Mutating a nanobody against a PBS lyase HEAT-like repeat protein

How does a protein grip a surface where charged groups, comfortable in water, lie beside nonpolar side chains? That was the problem posed by this largely helical site on the PBS lyase HEAT-like repeat protein from Methanoregulaceae. Covering nonpolar surface generally pays, but covering a charge costs it water that the binder must somehow replace. Nothing here was measured; all structures and outcomes were computed.

The target sequence was: MDDADDNTPDNRLTDQPDNHSARNSARLEHFIAMLSDDDEVSRWKAAEALGRIGDPAAVDELIGALWDDNANVRMKAAWALGQIGDRRAYAPLKRLYRMETERTKEIIEEALERIRRGIAGGER

The starting nanobody, of 115 residues, was: QLQLVESGGGLVQAGGSMRLSCAASRNFDIYYIGWHRQAPGKQRELVAKITGSSTRYADSVKGRFTISRDNTKNTVYLQMNSLKVEDTAVYYCAAKVIDEFQRYWGQGTQVTVSS

Backbone model:
């Protein structure tokens, strides 16, 4: 995705920005749907992919994945939320922190720090 | 324990409408609730879900199906319009509860769309 918005009136004559935005939206929707797959491997791979994409549109779905019955899915969801850095994840991550194992707690701590830095930086 | 009970399924002609209900034993601690379906010989797939304040739909049902929630009745609805034969499936309600590492499933309700 280049820096231009996806609805620019640019007359570049290619639909690349529009097609790129449509393909990115389709890709995002695909992985969001995969967070609800019956197979846990699909679910944690989806969480990883959503973290790499970094689009805040996935935040509510990833917050739901913090309560997945599979520990790897929970861990990847927490990691992904830290990568996105959206403040909506802060309280849910603190809530999960109290219930998780040591390894996942380390990931949650990093995610919380990334979110805090964004909040503090924005208020400076 | 959260219990989910689906109802409202049955036989409907193509082009028709039907509303499914999922009654939950509680709703104030449910983070995720949604509908999945499994057609004969196919894998179960997401149809629609509510997560927090967001709603999501499978591409195959966008514009035809609407998910909604009535917290006063602990019930989630799936309004299905413009039904097609390929919508024939067993429809399952699923939920995730805050502070529990468990996904809950209903027993399913059959929807059959005849031409």
């Amino acid at each position: 995705m280049d820096d231009a918005d996806d609805n620019t009136p640019d007359n570049r004559l290619t639909d690349q920005p529009d097609n790129h935005s449509a393909r990115n939206s389709a890709r995002l929707e695909h992985f969001i749907a995969m967070l609800s797959d019956d197979d846990e491997v699909s679910r944690w791979k989806a969480a990883e992919a959503l973290g790499r994409i970094g689009d805040p549109a996935a935040v509510d779905e990833l917050i739901g994945a913090l309560w997945d019955d599979n520990a790897n899915v929970r861990m990847k969801a927490a990691w992904a939320l830290g990568q996105i850095g959206d403040r909506r994840a802060y309280a849910p991550l603190k809530r999960l922190y109290r219930m998780e194992t040591e390894r996942t707690k380390e990931i949650i701590e990093e995610a919380l720090e990334r979110i805090r830095r964004g909040i503090a930086g924005g208020e400076r | 324990q959260l219990q989910l009970v689906e109802s409202g399924g049955g036989l409907v002609q193509a082009g028709g409408s039907m509303r499914l209900s999922c009654a939950a034993s509680r709703n104030f601690d449910i983070y995720y609730i949604g509908w999945h379906r499994q057609a004969p010989g196919k894998q179960r797939e997401l149809v629609a879900k509510i997560t927090g304040s967001s709603t999501r739909y499978a591409d195959s049902v966008k514009g035809r199906f609407t998910i909604s929630r009535d917290n006063t009745k602990n019930t989630v609805y799936l309004q299905m319009n413009s039904l097609k034969v390929e919508d024939t499936a067993v429809y399952y309600c699923a939920a995730k509860v805050i502070d529990e590492f468990q996904r809950y499933w209903g027993q399913g309700t059959q929807v059959t769309v005849s031409s």

Numbering ran sequentially along each chain, without an antibody scheme. Each mutant was built on the best design so far, the incumbent, and compared with it.

The first mutant carried S53T, at a CDR2 serine that only grazed target D60. Swapped into the incumbent, it left predicted binding about the same and was not kept. Threonine grazed D60 too, so its extra methyl group apparently added little.

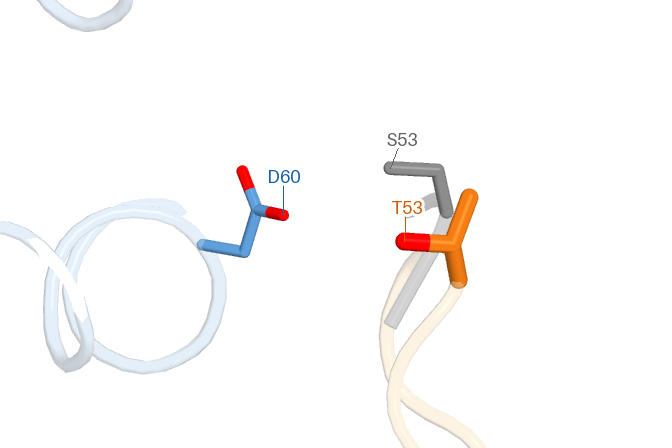
S53T beside target D60, with the old side chain gray, the new one orange and target residues blue. In every panel, a dashed line is a polar contact in that particular model; the text follows the consensus of the predictions, so the two can differ.

Next, S53L was paired with Y31M in CDR1, where the tyrosine lay against target I63 and G64 and hydrogen-bonded to the backbone of D60. The predicted result was a large setback. The mutant could not be placed reliably on the target. Methionine has neither ring nor hydroxyl, a plausible cause, though the leucine may have contributed.

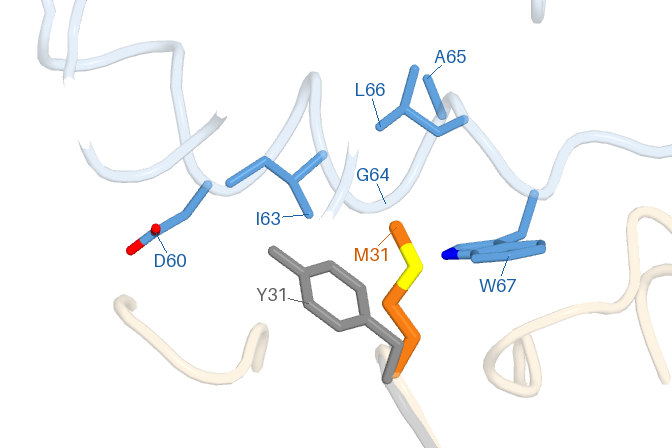
Y31M laid onto the earlier design's pose, near target D60, I63 and G64.

In CDR3, I98Y came with F101L. The isoleucine rested on target W67 and R95, and the phenylalanine sat among target W67, R74, L96 and M99. Set against the incumbent, this mutant's computed binding was far inferior. No convincing complex emerged. Tyrosine may have crowded one position, or leucine underfilled the other.

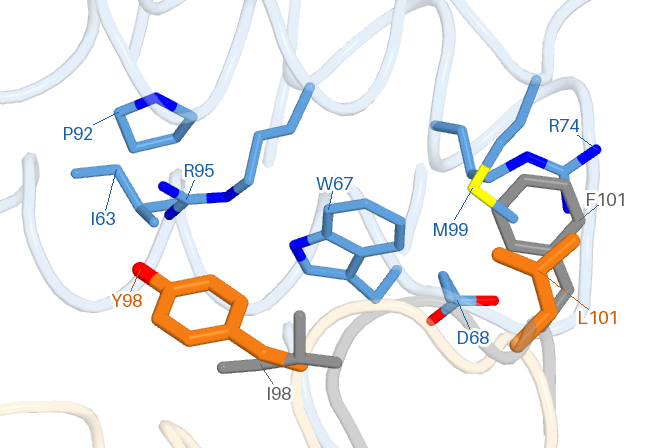
I98Y and F101L with target W67, R74, R95 and M99.

Then came R56T with V97W. The CDR2 arginine formed salt bridges with target E29 and E61, leaned on I32 and hydrogen-bonded to the backbone of A57, while the CDR3 valine brushed target W67. The prediction was a heavy loss, with no dependable binding geometry. Threonine probably could not span the arginine's contacts, and tryptophan may have been too bulky for its loop.

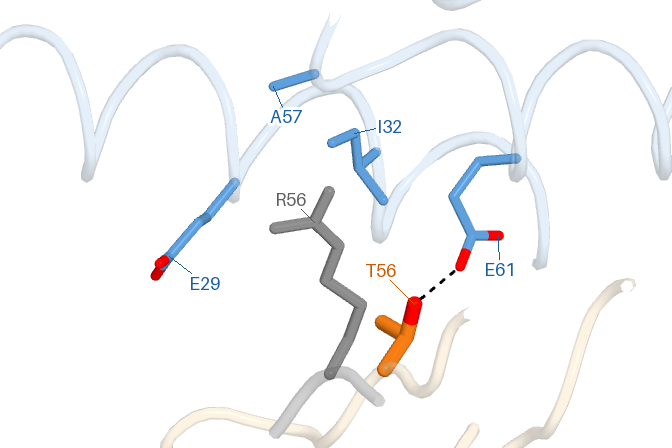
R56T with target E29, I32, A57 and E61.

Another mutant combined S54T, at a CDR2 serine hydrogen-bonded to target D60, with F101M, at the ring beside target W67. Together they produced much looser modelled binding, and the pose was uncertain. Flexible methionine may be a poor substitute for a flat ring, although threonine's branch could also have disturbed CDR2.

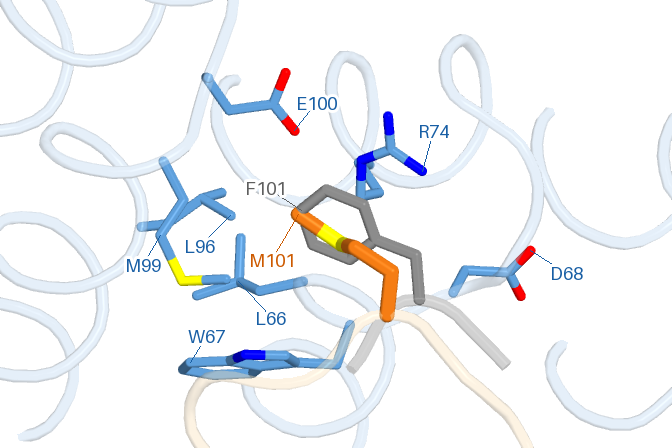
F101M among target W67, R74, L96 and M99.

F101L returned alongside T51I, at a CDR2 threonine that touched target E61 and hydrogen-bonded to it. The pair was expected to lower affinity sharply. There was no trustworthy structure to inspect, but a hydroxyl and an aromatic ring had both gone, and either could have mattered.

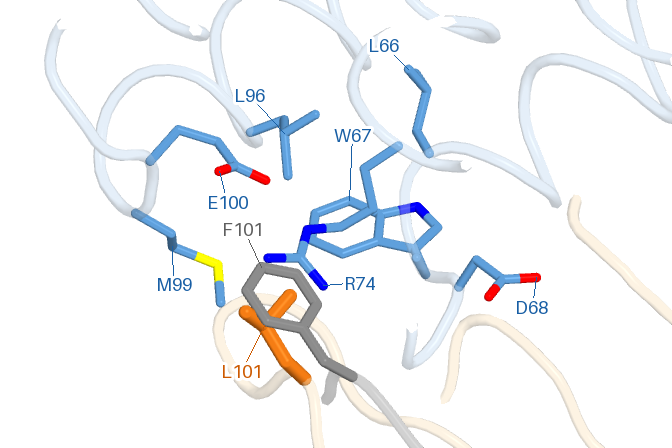
F101L among target W67, R74, L96 and M99.

S53E and R56Y changed the serine at the edge of target D60 and the arginine bridging target E29 and E61. Introduced into the incumbent, they boosted predicted binding, and both were carried forward. Binder E53 made no lasting contact, but Y56 lay across target E29, I32 and A33, and the framework's K62 gained a salt bridge to target E29. The ring probably suited this partly nonpolar stretch of helix while the lysine took over some charge pairing, though neither mutation was tested alone.

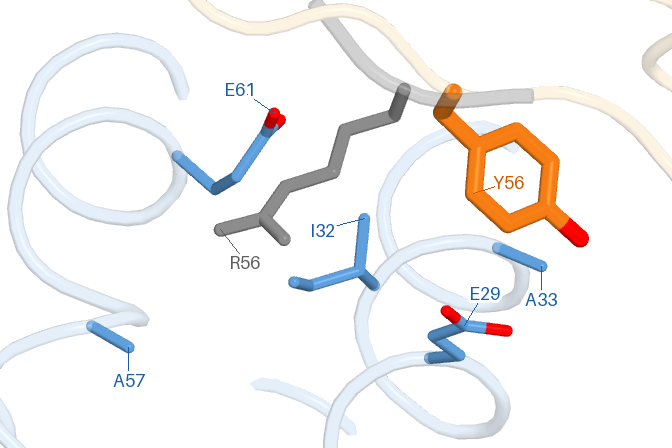
R56Y with target E29, I32, A33 and E61.

Y56E and F101M then replaced that tyrosine on target I32 and the phenylalanine beside target W67. In the prediction, this was a severe setback that left no reliable pose. Two rings had been removed, and the new glutamate may also have been repelled by target E29 and E61.

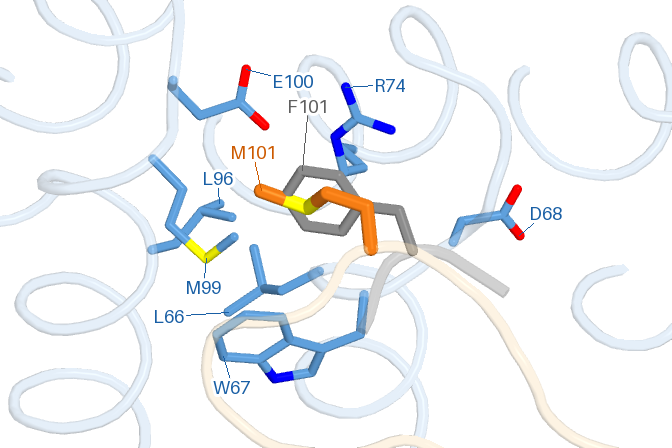
F101M with target W67, R74, L96 and M99.

V97L, on its own, altered the valine that skimmed target W67. Its modelled binding proved far inferior to the incumbent's, and its placement was unresolved. So faint a contact did not explain the result; perhaps valine's compact, branched shape helped to support CDR3.

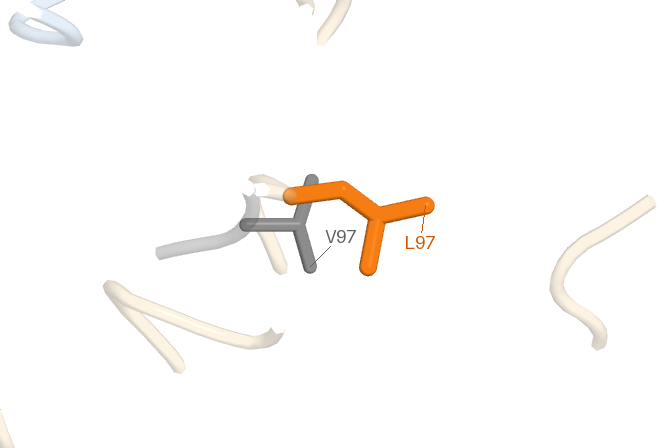
V97L, with no target residue close enough to be drawn.

K49D was tried with D99L. The CDR2 lysine formed a salt bridge with target E61 and hydrogen bonds to target S36 and the I32 backbone. The CDR3 aspartate paired with target R95 and touched M99. The computed verdict was a large loss, without a credible complex. Both salt bridges were presumably forfeited, with an acid now facing target E61.

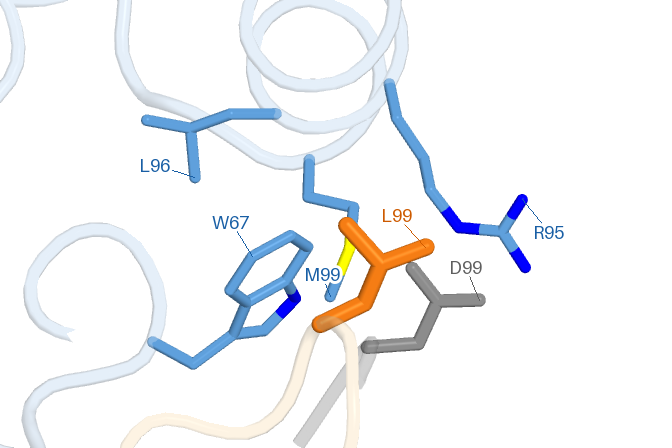
D99L laid onto the earlier design's pose, near target W67, R95 and M99.

K49Y changed only that lysine, the partner of target I32, S36 and E61. It produced much looser predicted binding. Tyrosine merely rested against E61, while binder T51 lost its hydrogen bond to that glutamate and binder Y31 stopped packing against target D60. The lysine's charged tip seemed to tie together several acceptors in a way that tyrosine could not.

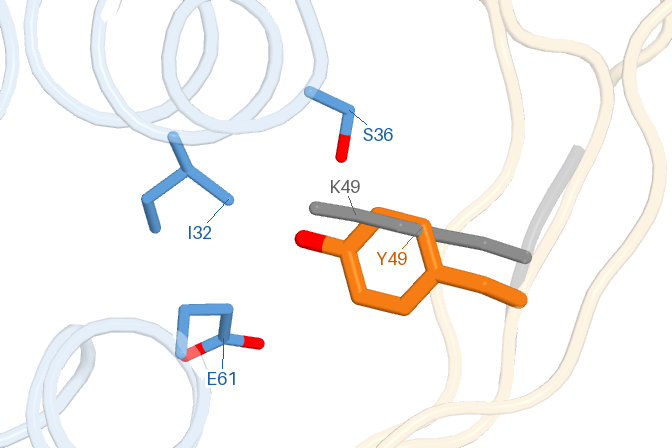
K49Y with target I32, S36 and E61.

E53N and Q102R involved a glutamate with no stable contact and a CDR3 glutamine that grazed target W67 and D69. They were expected to raise affinity, and this mutant became the incumbent. Binder N53 made a backbone hydrogen bond to target D60, although Y31 lost its packing there, and R102 remained as peripheral as the glutamine. Removing an acid near target D60 and adding a base near target D69 plausibly improved the charge match, but the credit could not be divided.

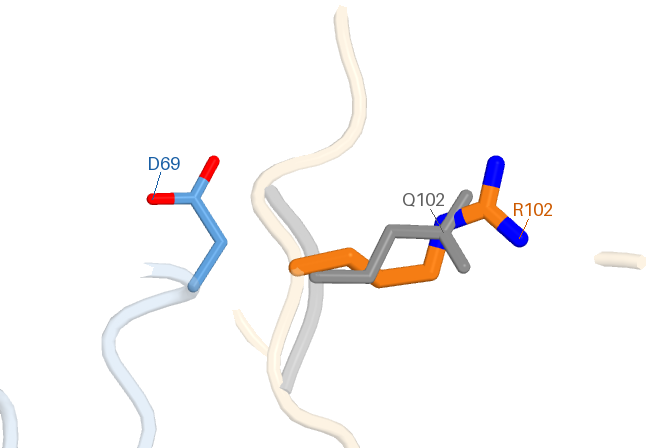
Q102R near target D69.

R103L replaced a CDR3 arginine that hydrogen-bonded to the backbone of target S36 and D37 and paired with D38, while lying close to target R43. Placed in the incumbent, it strengthened predicted binding and was kept. Leucine itself made no persistent contact. Binder Y32 gained a hydrogen bond to target S36, binder H36 lost contact with that serine, and binder Y31 lost its bond to the target's D60 backbone. Relief of repulsion from R43, or a small resettling of the interface, may have outweighed the bonds surrendered.

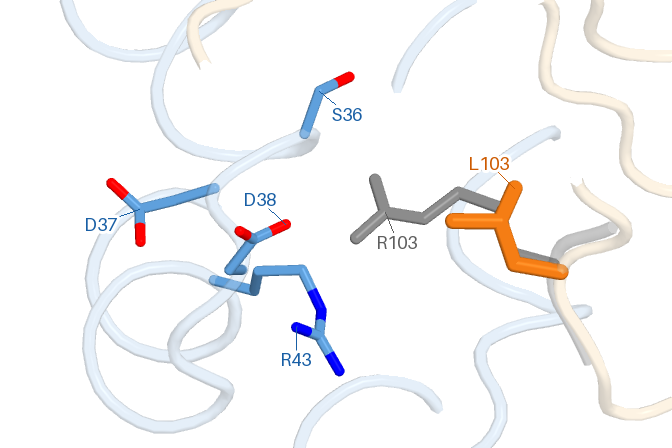
R103L with target S36, D37, D38 and R43.

T51V and I98P altered the threonine bonded to target E61 and the isoleucine on target W67 and R95. The computed outcome was a major setback. Proline kept both neighbours, and valine touched target D60 and E61 without the hydrogen bond. Binder S54 lost its backbone bond to target D60, and Y56 slipped off target E29. The missing hydroxyl, a proline-constrained CDR3, or both could have been responsible.

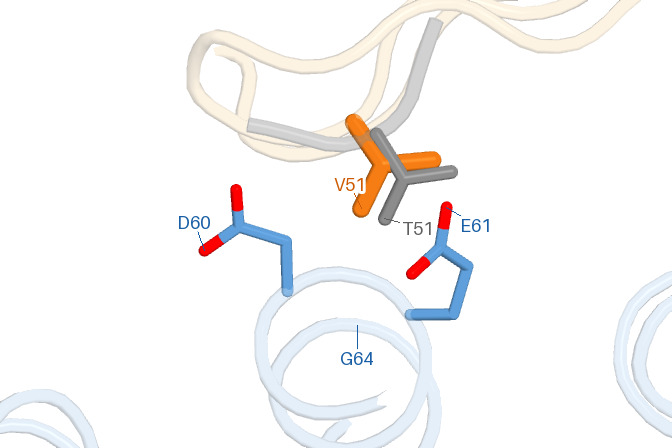
T51V with target D60, E61 and G64.

Y32N and I98K changed the CDR1 tyrosine bonded to target S36 and that same isoleucine. Beside the incumbent, predicted binding was far inferior. Asparagine found no steady partner, and lysine only brushed target W67. Binder R44 gained packing against target D38, but binder L46, K49 and N53 lost interactions with target A33, I32 and D60, respectively. Asparagine was probably too short, and lysine may have been unwelcome beside the positive target R95.

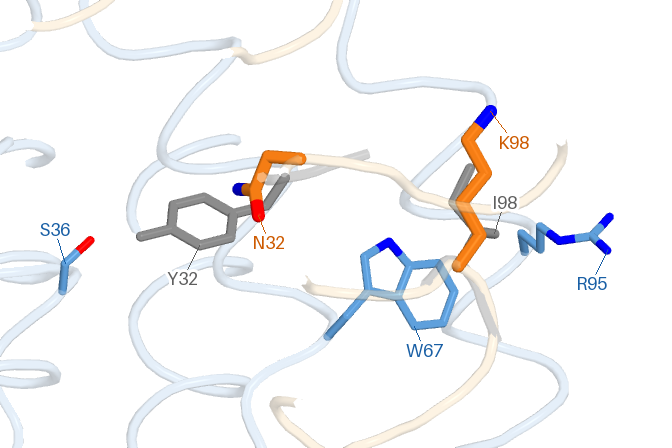
Y32N and I98K with target S36, W67 and R95.

T51V was also paired with N53E, at residues hydrogen-bonded to target E61 and D60, respectively. The prediction was a loss. Glutamate kept the backbone bond, but valine could only lean on E61, and binder L46 and Y56 lost contact with target A33 and E29, respectively. Removing the hydroxyl and returning a negative charge to this acidic patch were both plausible costs.

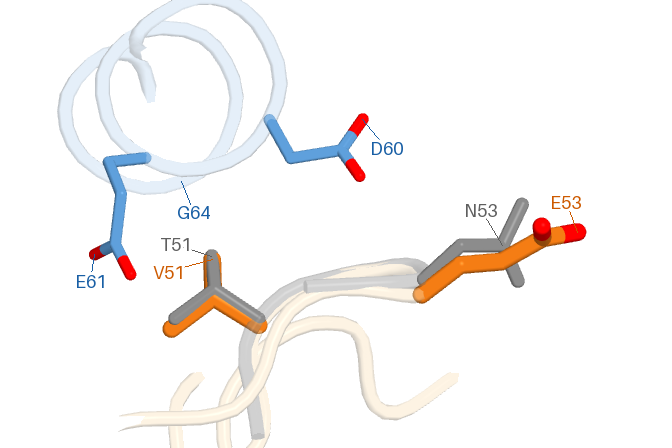
T51V and N53E with target D60, E61 and G64.

Y32F and T51S changed hydrogen-bond partners of target S36 and E61. Compared with the incumbent, they produced much looser modelled binding. Phenylalanine lost the S36 bond and lay against target G64, while serine kept the E61 bond and touched target D60. Binder K49 lost its bond to the target's I32 backbone, and S54 lost its packing and backbone bond with target D60. Tyrosine's hydroxyl, threonine's methyl group, or both may have held these neighbours in register.

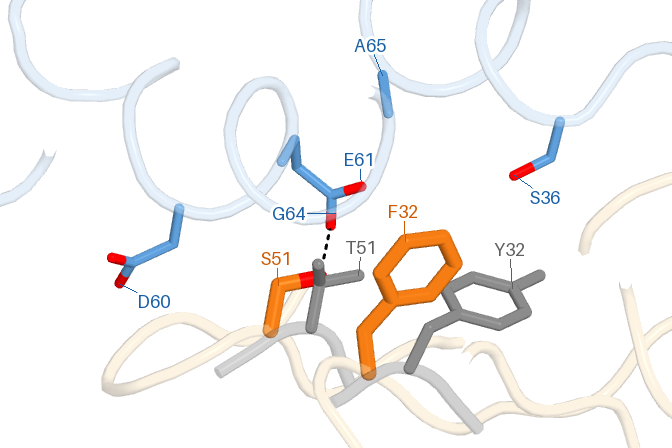
Y32F and T51S with target S36, D60, E61 and G64.

The best design overall was therefore the one completed by R103L. It carried S53N, R56Y, Q102R and R103L, had a confidently modelled interface, and was predicted to bind far better than the starting nanobody.

Its sequence was: QLQLVESGGGLVQAGGSMRLSCAASRNFDIYYIGWHRQAPGKQRELVAKITGNSTYYADSVKGRFTISRDNTKNTVYLQMNSLKVEDTAVYYCAAKVIDEFRLYWGQGTQVTVSS

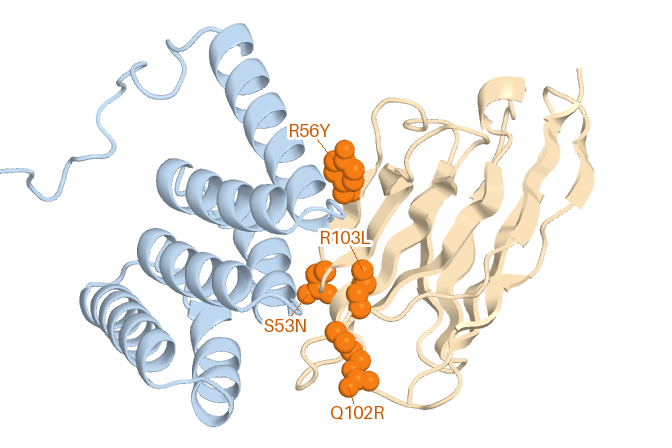
The final complex, with the target pale blue, the binder pale orange and side chains that differ from the start as orange spheres.

So what did this target want? Around its acidic D60 and E61, the predictions favored a binder with lysine at 49 and neutral hydrogen-bonding residues: T51, N53 and S54. They favored tyrosine at 56 over target I32 and A33, with binder K62 answering target E29. The best design also kept Y31 against target I63 and G64, and Y32 bonded to target S36. Around target W67 and R95, it retained nonpolar I98, acidic D99 and aromatic F101. Every mutant lacking F101 fared much worse, although each carried a second mutation.

The cleanest lessons came from single mutations: the predictions favored lysine over tyrosine at binder position 49, valine over leucine at 97, and leucine over arginine at 103, near target R43. More tentatively, the paired mutations argued against acids at 49 and 56, a positive charge at 98, and stripping the hydroxyls from 32 and 51.